Interviewer: A binder has to pay for stripping water from a surface that mixes greasy side chains with acidic ones. Here that surface belongs to a nuclear transport factor 2-like protein from Protostomia, and the binder is a nanobody, numbered sequentially along its chain.

Target sequence: MAYNPQFSDIGSQFVQAYYQAYEAAANPEDRAVKLAGFYHDTCFFTFEDFAAQGKEAILNKIKSLPITKIAHNVTKCDCQPMADGGVIVMIIGQLKTDDDPPMPYAHTFILKADSNSFFIAHEFFRLCVHNF

Starting nanobody: QVQLQESGGGLVQAGGSLRLSCAKSGRDDGVIKMGWFRQAPGKEREFVAAIIFAFNTTNYADSVKGRFTILRDKGMNTAYLQMNSLEPEDTAVYYCAAAVLLEDGGERYVFWGQGTQVTVSS

In silico complex, binder last:
Amino acid sequence: MAYNPQFSDIGSQFVQAYYQAYEAAANPEDRAVKLAGFYHDTCFFTFEDFAAQGKEAILNKIKSLPITKIAHNVTKCDCQPMADGGVIVMIIGQLKTDDDPPMPYAHTFILKADSNSFFIAHEFFRLCVHNF
Amino acid sequence: QVQLQESGGGLVQAGGSLRLSCAKSGRDDGVIKMGWFRQAPGKEREFVAAIIFAFNTTNYADSVKGRFTILRDKGMNTAYLQMNSLEPEDTAVYYCAAAVLLEDGGERYVFWGQGTQVTVSS
């Protein structure tokens, strides 16, 4: 078992890089391009009620989101090390899309090492909505 | 004040289609989603569909999945309910509603339209 002692820095820096790429996109197509490097063909992805495995399906979902501008305001970012050297990241925060009011959200990554970097092995995203 | 105006109701034969519209007044009003509810005579009001603005995430009652579609037009500040394959059991007054986030962390439908009648004949 090999826990990575840098798990907190890895998780925090990953979130910063991911949200920076997400927010810098000029449009949905550009967002998929900017995010492509974070995903692997084995990645499991849940976004609201959409679930998929694989880089192509994930990037297609990201392209389909009808948003131009987005800003994330991270409230808490909690990281834990995994026995295989991976990192669990749990985020709560608020986001603002286009002209819509800010919305609370929860976001989880499980990061795995790949040579010189980390990639997303699992991802969960949900707007924190209670009444339907 | 936020006001919701439904239109598009009417009489339609079973198997037919109808499209309801709900125009919302105001934009800087804290509304985070719009939904449709319905109430048949002698029954309680029930959820039909909702669309959450941030990502246009949709949710449907089981009884209408695959037949109804909720849509939003940001430019028109309007939500639509496309109703296909209508059945007599879909006969009801349909209400548009808009929800806001409350300071206690919940959300609640606080704005309601006056309703529009949909009647499906056999």
């Amino acid at each position: 078992m090999a826990y990575n002692p840098q798990f907190s820095d890895i998780g925090s820096q990953f979130v910063q890089a991911y949200y920076q790429a997400y927010e810098a996109a000029a449009n949905p197509e550009d967002r998929a391009v900017k995010l492509a490097g974070f995903y692997h063909d084995t990645c499991f992805f849940t976004f609201e009620d959409f679930a998929a495995q694989g880089k192509e399906a994930i990037l297609n979902k990201i392209k389909s989101l009808p948003i131009t501008k987005i800003a994330h305001n991270v409230t808490k970012c909690d990281c834990q090390p995994m026995a295989d050297g991976g990192v669990i990241v749990m985020i709560i925060g608020q986001l603002k899309t286009d002209d819509d009011p800010p919305m609370p959200y929860a976001h989880t990554f499980i990061l795995k090492a790949d040579s010189n970097s980390f990639f997303i092995a699992h991802e969960f995203f949900r707007l924190c909505v209670h009444n339907f | 004040q936020v006001q919701l105006q439904e239109s598009g109701g009417g009489l339609v034969q079973a198997g037919g289609s109808l499209r309801l519209s709900c125009a919302k007044s105001g934009r800087d009003d804290g509304v985070i989603k719009m939904g449709w509810f319905r109430q048949a005579p002698g029954k309680e009001r029930e959820f039909v569909a909702a669309i959450i603005f941030a990502f246009n995430t949709t949710n449907y009652a089981d009884s209408v999945k695959g037949r109804f579609t909720i849509l939003r037009d940001k430019g028109m500040n309007t939500a639509y309910l496309q109703m296909n394959s209508l059945e007599p059991e879909d006969t009801a007054v349909y209400y548009c509603a808009a929800a806001v986030l409350l300071e206690d962390g919940g959300e609640r439908y606080v704005f309601w339209g006056q309703g529009t009648q949909v009647t499906v004949s056999s």

How do they meet?

Designer: Every structure and binding effect here comes from computation, not measurement. The nanobody's Phe55, in CDR2, sits among hydrophobic target residues including Phe47, Ile67, Phe125 and Leu127. CDR1 and CDR3 reach the target's stretch from Pro101 to Pro104 and its tail, Val129 to Phe132.

Interviewer: Each candidate mutates the parent sequence, the best nanobody so far. What is the effect of leucine in place of Phe55 and glutamate in place of Thr57?

Designer: Negative, in the prediction. Leucine loses the ring's contacts with target Leu65, Ile70 and Thr97, while Glu57 lies against the target's like-charged Glu48. Either could cost binding.

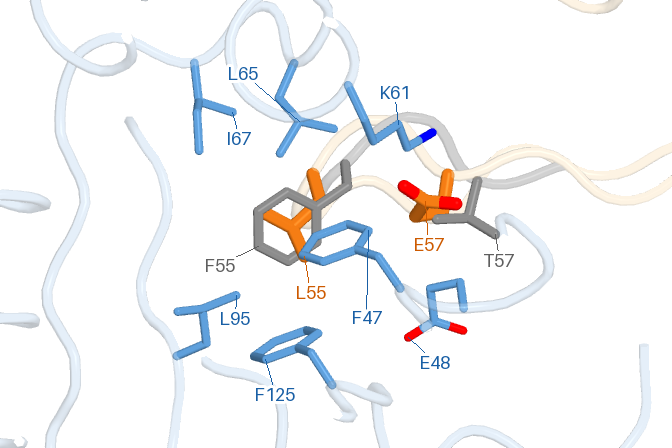
Leu55 and Glu57 near target Phe47, Glu48 and Ile67, with old side chains gray, new ones orange and target residues blue. The close-ups each come from a single predicted structure, whose polar contacts are dashed; a bond that most other predictions lack is treated as absent in the text.

Interviewer: Does alanine in place of Val31, proline in place of Ala54 and valine in place of Asp104 outperform the parent sequence?

Designer: No, it is predicted to underperform. Proline has no backbone NH, and position 54's hydrogen bond to target Thr97 disappears. Neighbouring Phe55 also loses target Ile70 and Thr97. The other mutations make little or no contact.

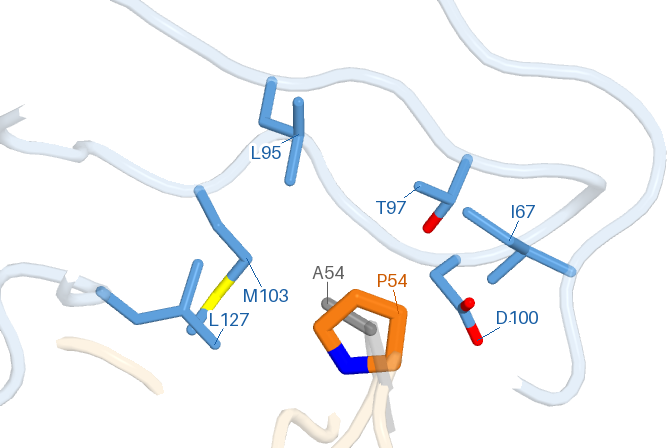
Proline in place of Ala54, near target Thr97, Asp100 and Leu127.

Interviewer: With tyrosine in place of Lys33 and histidines in place of Thr57 and Gly105, is predicted binding weaker or stronger?

Designer: Much weaker, most likely. Lys33 in the parent hydrogen-bonds to the target's Asn131 backbone, but this candidate finds no reliable placement, so contacts cannot identify the cause.

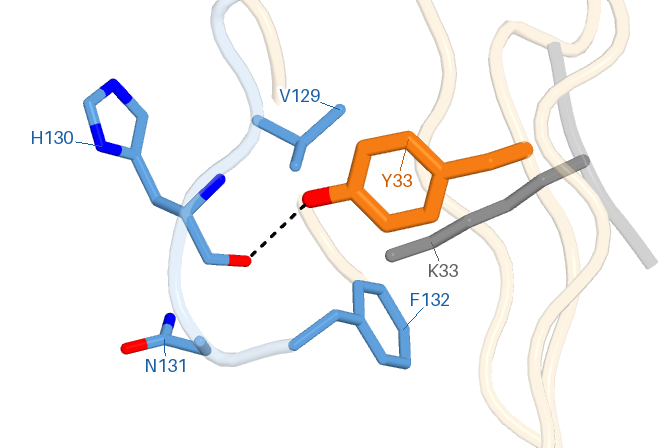
Tyrosine in place of Lys33, near target Asn131 and Phe132.

Interviewer: Up, down or flat for valine in place of Ile32, tyrosine in place of Ile52 and proline in place of Phe53?

Designer: Sharply down, as modelled, with the docking again uncertain. The original residues touch target Pro101, Met103, Val129 and Asp100, so much of the fit may be disturbed at once.

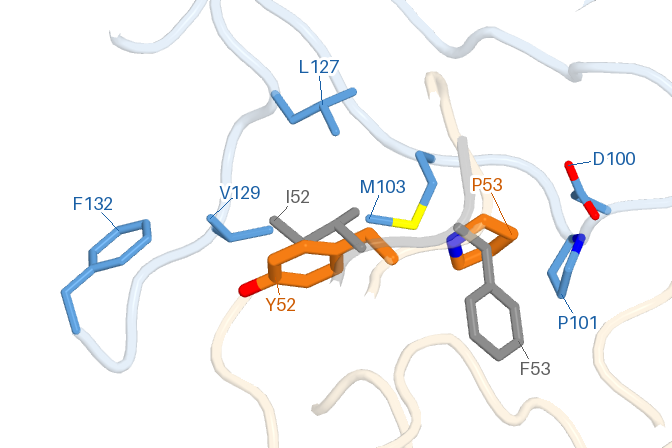
Tyr52 and Pro53 near target Asp100, Met103 and Val129.

Interviewer: What do arginine in place of Ala54 and histidine in place of Thr58 do?

Designer: The predicted effect is negative. Arginine forms salt bridges with target Asp98 and Asp100, and His58's backbone bonds to target Asp49. However, Phe55 loses target Leu65 and Ile70, and Asn56 loses target Pro66. Exposed charge pairs may not repay that packing.

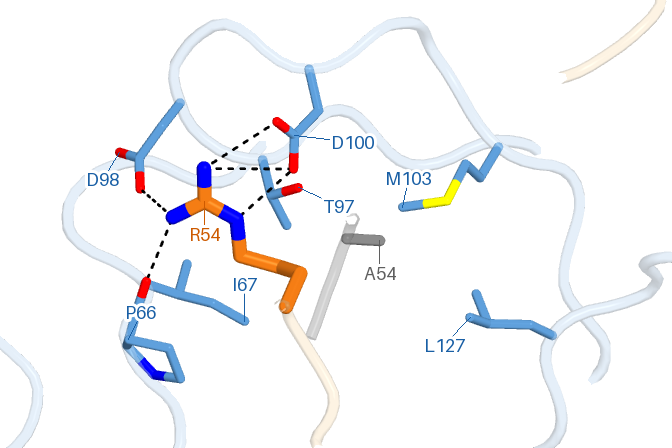
Arginine in place of Ala54, near target Pro66, Asp98 and Asp100.

Interviewer: Does valine in place of Thr57, with leucine in place of Ala99, beat the parent?

Designer: Yes, it is predicted to, and both mutations carry forward. Valine keeps the contact with target Glu48. Leu99, in CDR3, reaches target Phe132, which alanine does not, and that ring leaves the nanobody's Phe47 for its Lys33, Phe37 and Ala50. Better burial of the ring plausibly outweighs the loss of Ala54's hydrogen bond.

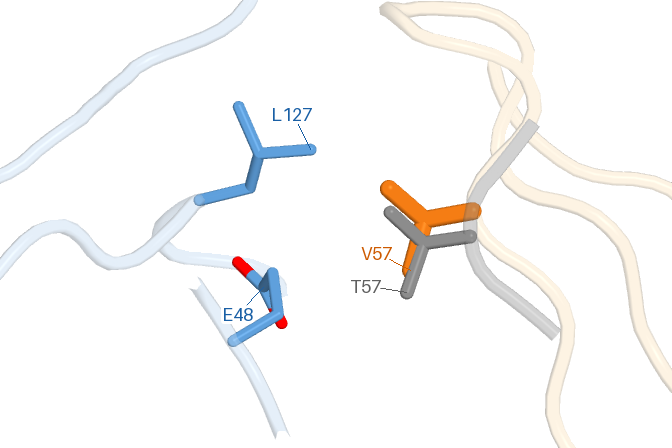
Valine in place of Thr57, near target Glu48 and Leu127.

Interviewer: Is modelled binding weaker or stronger with tyrosine in place of Ala54, leucine in place of Phe55 and threonine in place of Asn56?

Designer: Far weaker, most likely, and no convincing complex emerges. These neighbours normally cover target Met103, Pro66 and the hydrophobic patch around Phe125, but their separate effects are unknown.

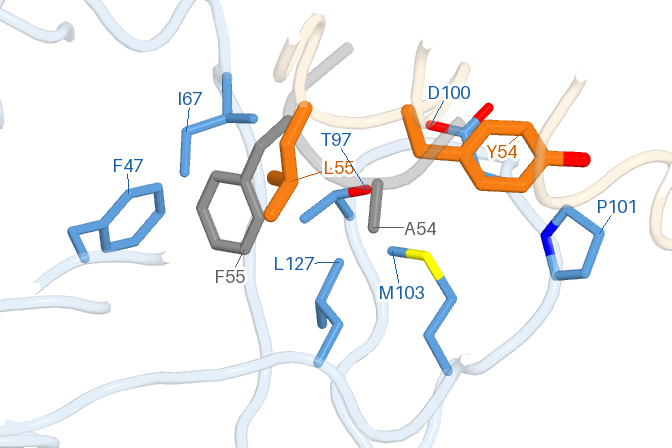
Tyr54 and Leu55 near target Phe47, Met103 and Leu127.

Interviewer: Which way does binding move with asparagine in place of Lys33 and tryptophan in place of Ile52?

Designer: Down, by prediction. Asn33 still touches target Phe132. The bulky tryptophan trades target Leu127 for contacts along the tail, while Ala50 loses target Phe132 and Arg108 loses its bond to target His130. Crowding may be responsible.

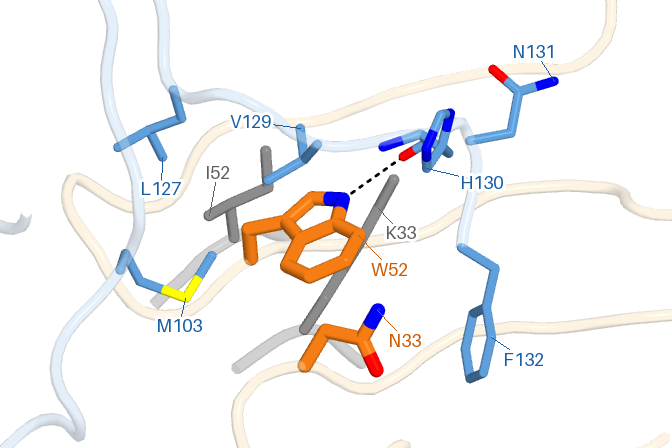
Trp52 and Asn33 near target Val129, His130 and Phe132.

Interviewer: And the effect of tryptophan in place of Gly35, valine in place of Ala97 and glutamine in place of Arg108?

Designer: Computed to be negative. Target Phe132 loses contact with nanobody positions 33, 37, 50 and 97, suggesting that larger side chains take up its space. Glutamine also gives up arginine's bond to the target's His130 backbone.

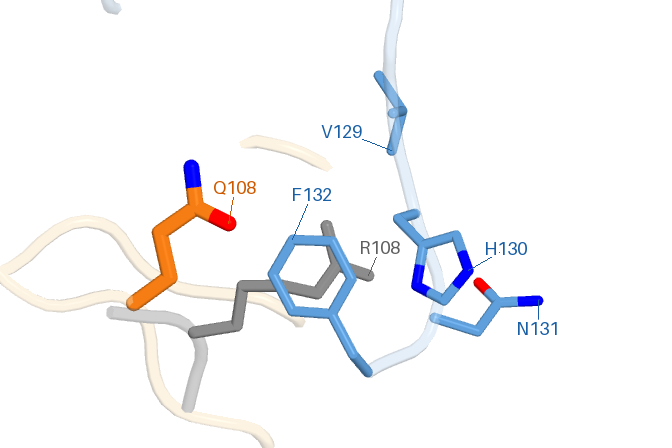
Glutamine in place of Arg108, near target His130 and Asn131.

Interviewer: Do proline in place of Ile32, methionine in place of Phe55 and serine in place of Arg108 improve on the parent?

Designer: No, predicted binding falls far short. Flexible methionine covers less of the hydrophobic patch, missing target Leu95 and Leu127 among others, and Pro32 loses target Pro101. Ser108's new hydrogen bond to target Asn131 apparently cannot compensate.

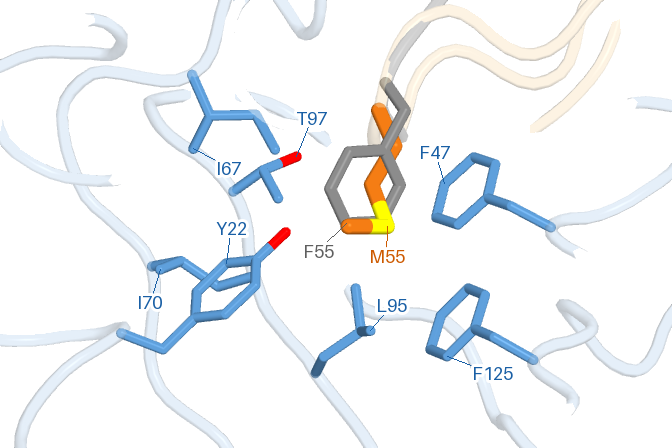
Methionine in place of Phe55, near target Phe47, Ile67 and Phe125.

Interviewer: With valines in place of Ile52 and Phe55, is the candidate predicted to bind more weakly or more strongly?

Designer: Much more weakly, the prediction suggests, with no dependable binding arrangement. Both mutations shrink side chains that rest on target Leu127, probably leaving too little hydrophobic contact.

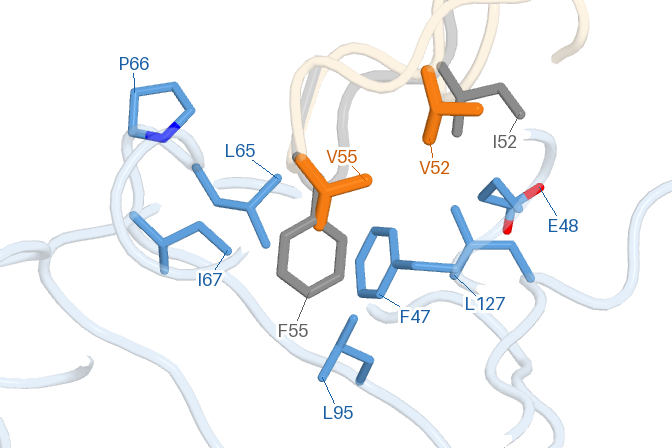
Val52 and Val55 near target Phe47, Ile67 and Leu127.

Interviewer: Up, down or flat for alanine in place of Val31, threonine in place of Gly35 and glycine in place of Ala98?

Designer: Down, as computed. The original residues only graze the target, yet Lys33, Phe37 and Ala50 all lose target Phe132. Threonine may intrude on the ring's space, or glycine may loosen CDR3.

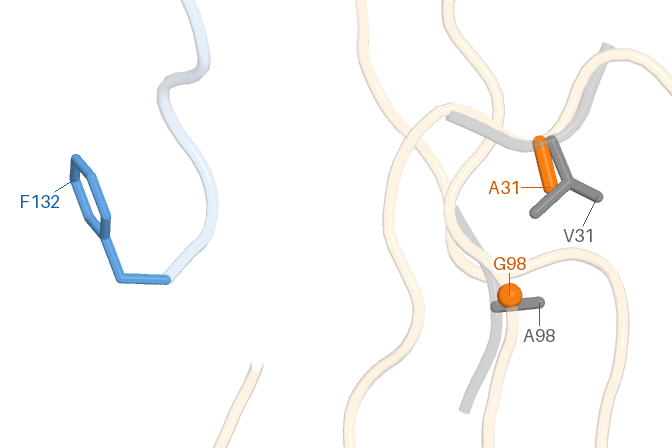
Ala31 and Gly98, shown with target Phe132.

Interviewer: What comes of tryptophan in place of Leu101, serine in place of Gly106 and isoleucine in place of Arg108?

Designer: A positive predicted effect, so all three join the parent sequence. Position 101 moves from target Pro104 to Pro101 and Pro102, and Ile108 takes over Pro104, giving up the bond to target His130. Ser106 makes no lasting contact. Proline rings pair well with aromatic and aliphatic groups, which may explain the gain.

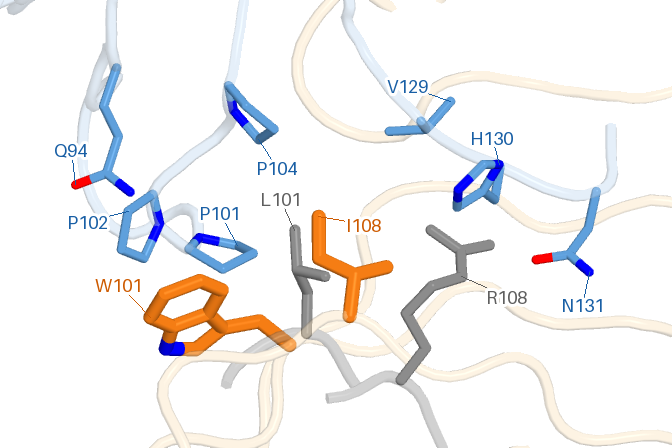
Trp101 and Ile108 near target Pro101, Pro102 and Pro104.

Interviewer: Do asparagine in place of Gly105, leucine in place of Glu107 and glutamate in place of Tyr109 outperform that parent?

Designer: They do in the prediction, and all are kept. None of these CDR3 positions holds a steady target contact before or after, so contacts leave the gain unexplained.

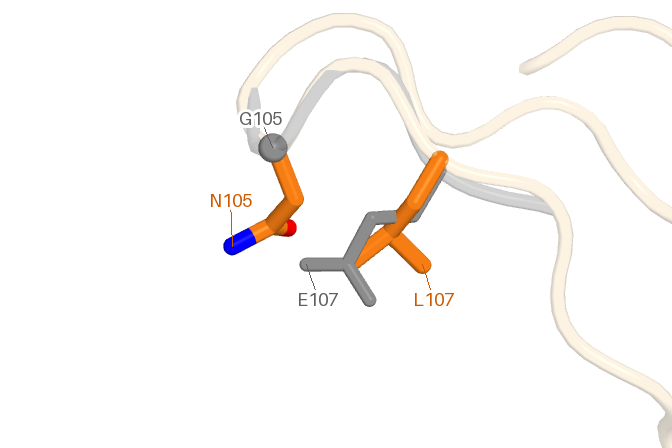
Asn105 and Leu107, with no target residue close enough to draw.

Interviewer: Is computed binding weaker or stronger with glycine in place of Lys33, phenylalanine in place of Ile52 and leucine in place of Ile108?

Designer: Far weaker, most likely, and the nanobody sits differently. Glycine loses lysine's packing and hydrogen bond with target Phe132. Phe52 abandons target Glu48 and Leu127, and Leu108 leaves target Pro104. Both now touch target Phe132, apparently a poor exchange.

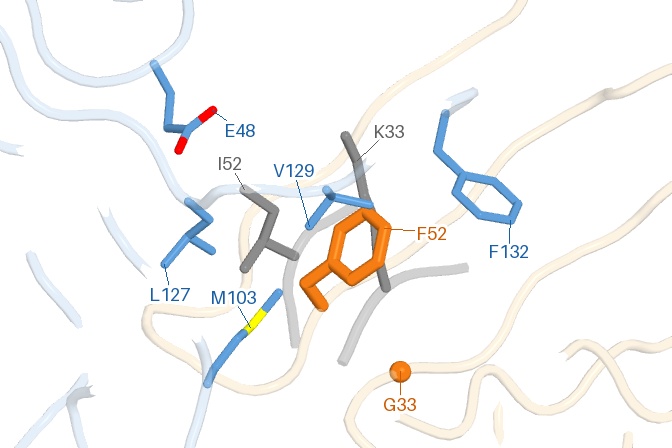
Phe52 and Gly33 near target Glu48, Leu127 and Phe132.

Interviewer: Which direction for asparagine in place of Gly30, leucine in place of Gly35 and serine in place of Ile108?

Designer: Steeply down, in the model, with a shifted binding position. Serine loses target Pro104. Leu35 touches target Phe132 while Ala50 no longer does, hinting at displacement. Asn30, like glycine, only brushes target Pro101.

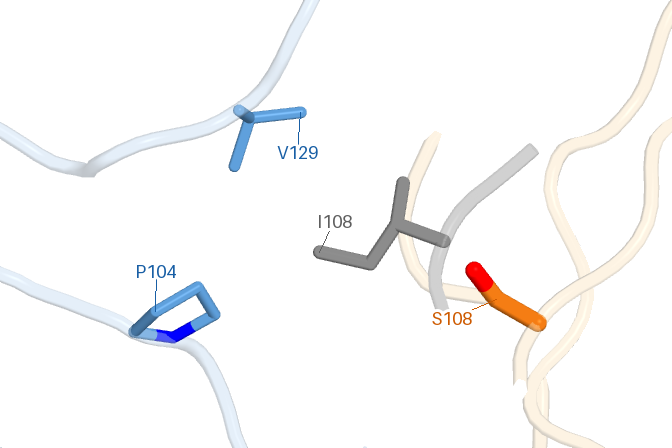
Serine in place of Ile108, near target Pro104 and Val129.

Interviewer: What is the effect of tyrosine in place of Phe55 and arginine in place of Asn56?

Designer: Predicted to be negative. Tyrosine keeps the ring's contacts and adds target Leu65, and arginine stays on target Pro66. Elsewhere, Ile32 loses target Pro101, and Lys74 loses its salt bridge to target Asp100. Burying a hydroxyl might also be costly.

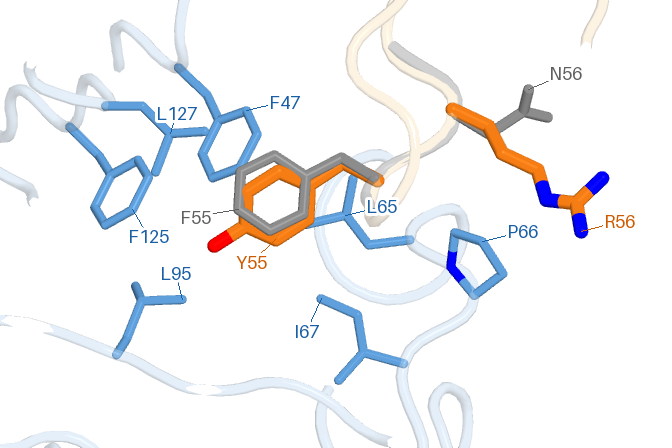
Tyr55 and Arg56 near target Leu65, Pro66 and Phe125.

Interviewer: Does serine in place of Gly35, with valine in place of Leu99, surpass the parent?

Designer: No, it is expected to bind far worse. The shorter valine keeps target Val129 but cannot reach Phe132, which Ser35 only skims. Phe55 also loses target Ile67.

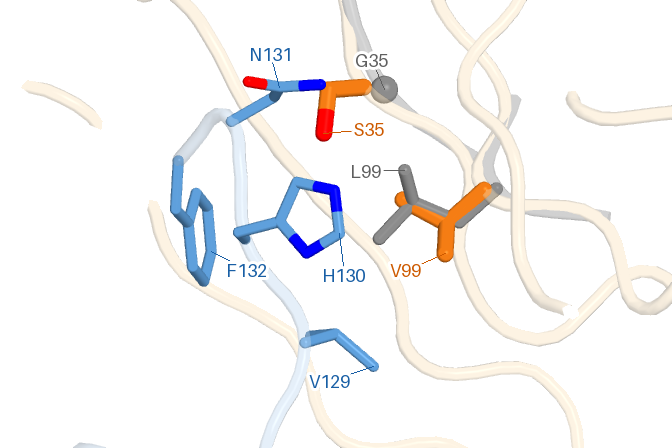
Val99 and Ser35 near target Val129 and Phe132.

Interviewer: Which design comes out best overall?

Designer: The one carrying Val57, Leu99, Trp101, Asn105, Ser106, Leu107, Ile108 and Glu109. Its interface is confidently modelled, and its predicted binding is far better than the starting nanobody's.

Final sequence: QVQLQESGGGLVQAGGSLRLSCAKSGRDDGVIKMGWFRQAPGKEREFVAAIIFAFNVTNYADSVKGRFTILRDKGMNTAYLQMNSLEPEDTAVYYCAALVWLEDNSLIEVFWGQGTQVTVSS

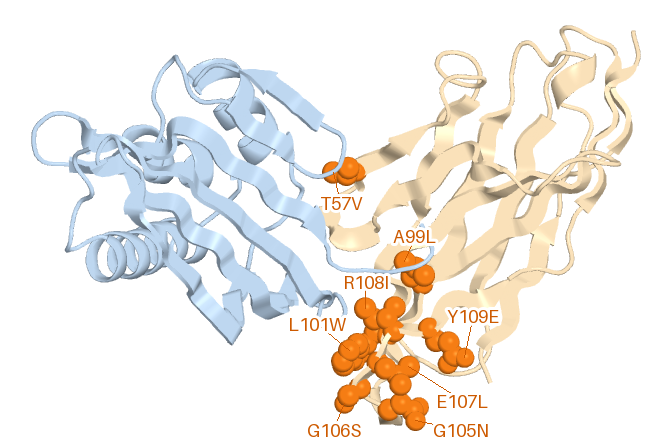
The final complex, with the target pale blue, the binder pale orange and side chains that differ from the start as orange spheres.

Interviewer: So what does this target want from a binder?

Designer: The predictions favor hydrophobic packing in three regions. Phenylalanine at nanobody position 55 fills the patch formed by target Phe47, Ile67, Phe125 and Leu127, flanked by Ile52 and a small Ala54. Leu99, Lys33, Phe37, Ala50 and Ala97 surround target Phe132, with Gly35 apparently leaving it room. Trp101 and Ile108 cover the target's prolines from 101 to 104.

They disfavor replacing Phe55, putting aromatics at 52, enlarging 35 or 54, shortening Leu99, and trading packing for polar contacts. Because the mutations come in groups, each of these preferences remains an inference.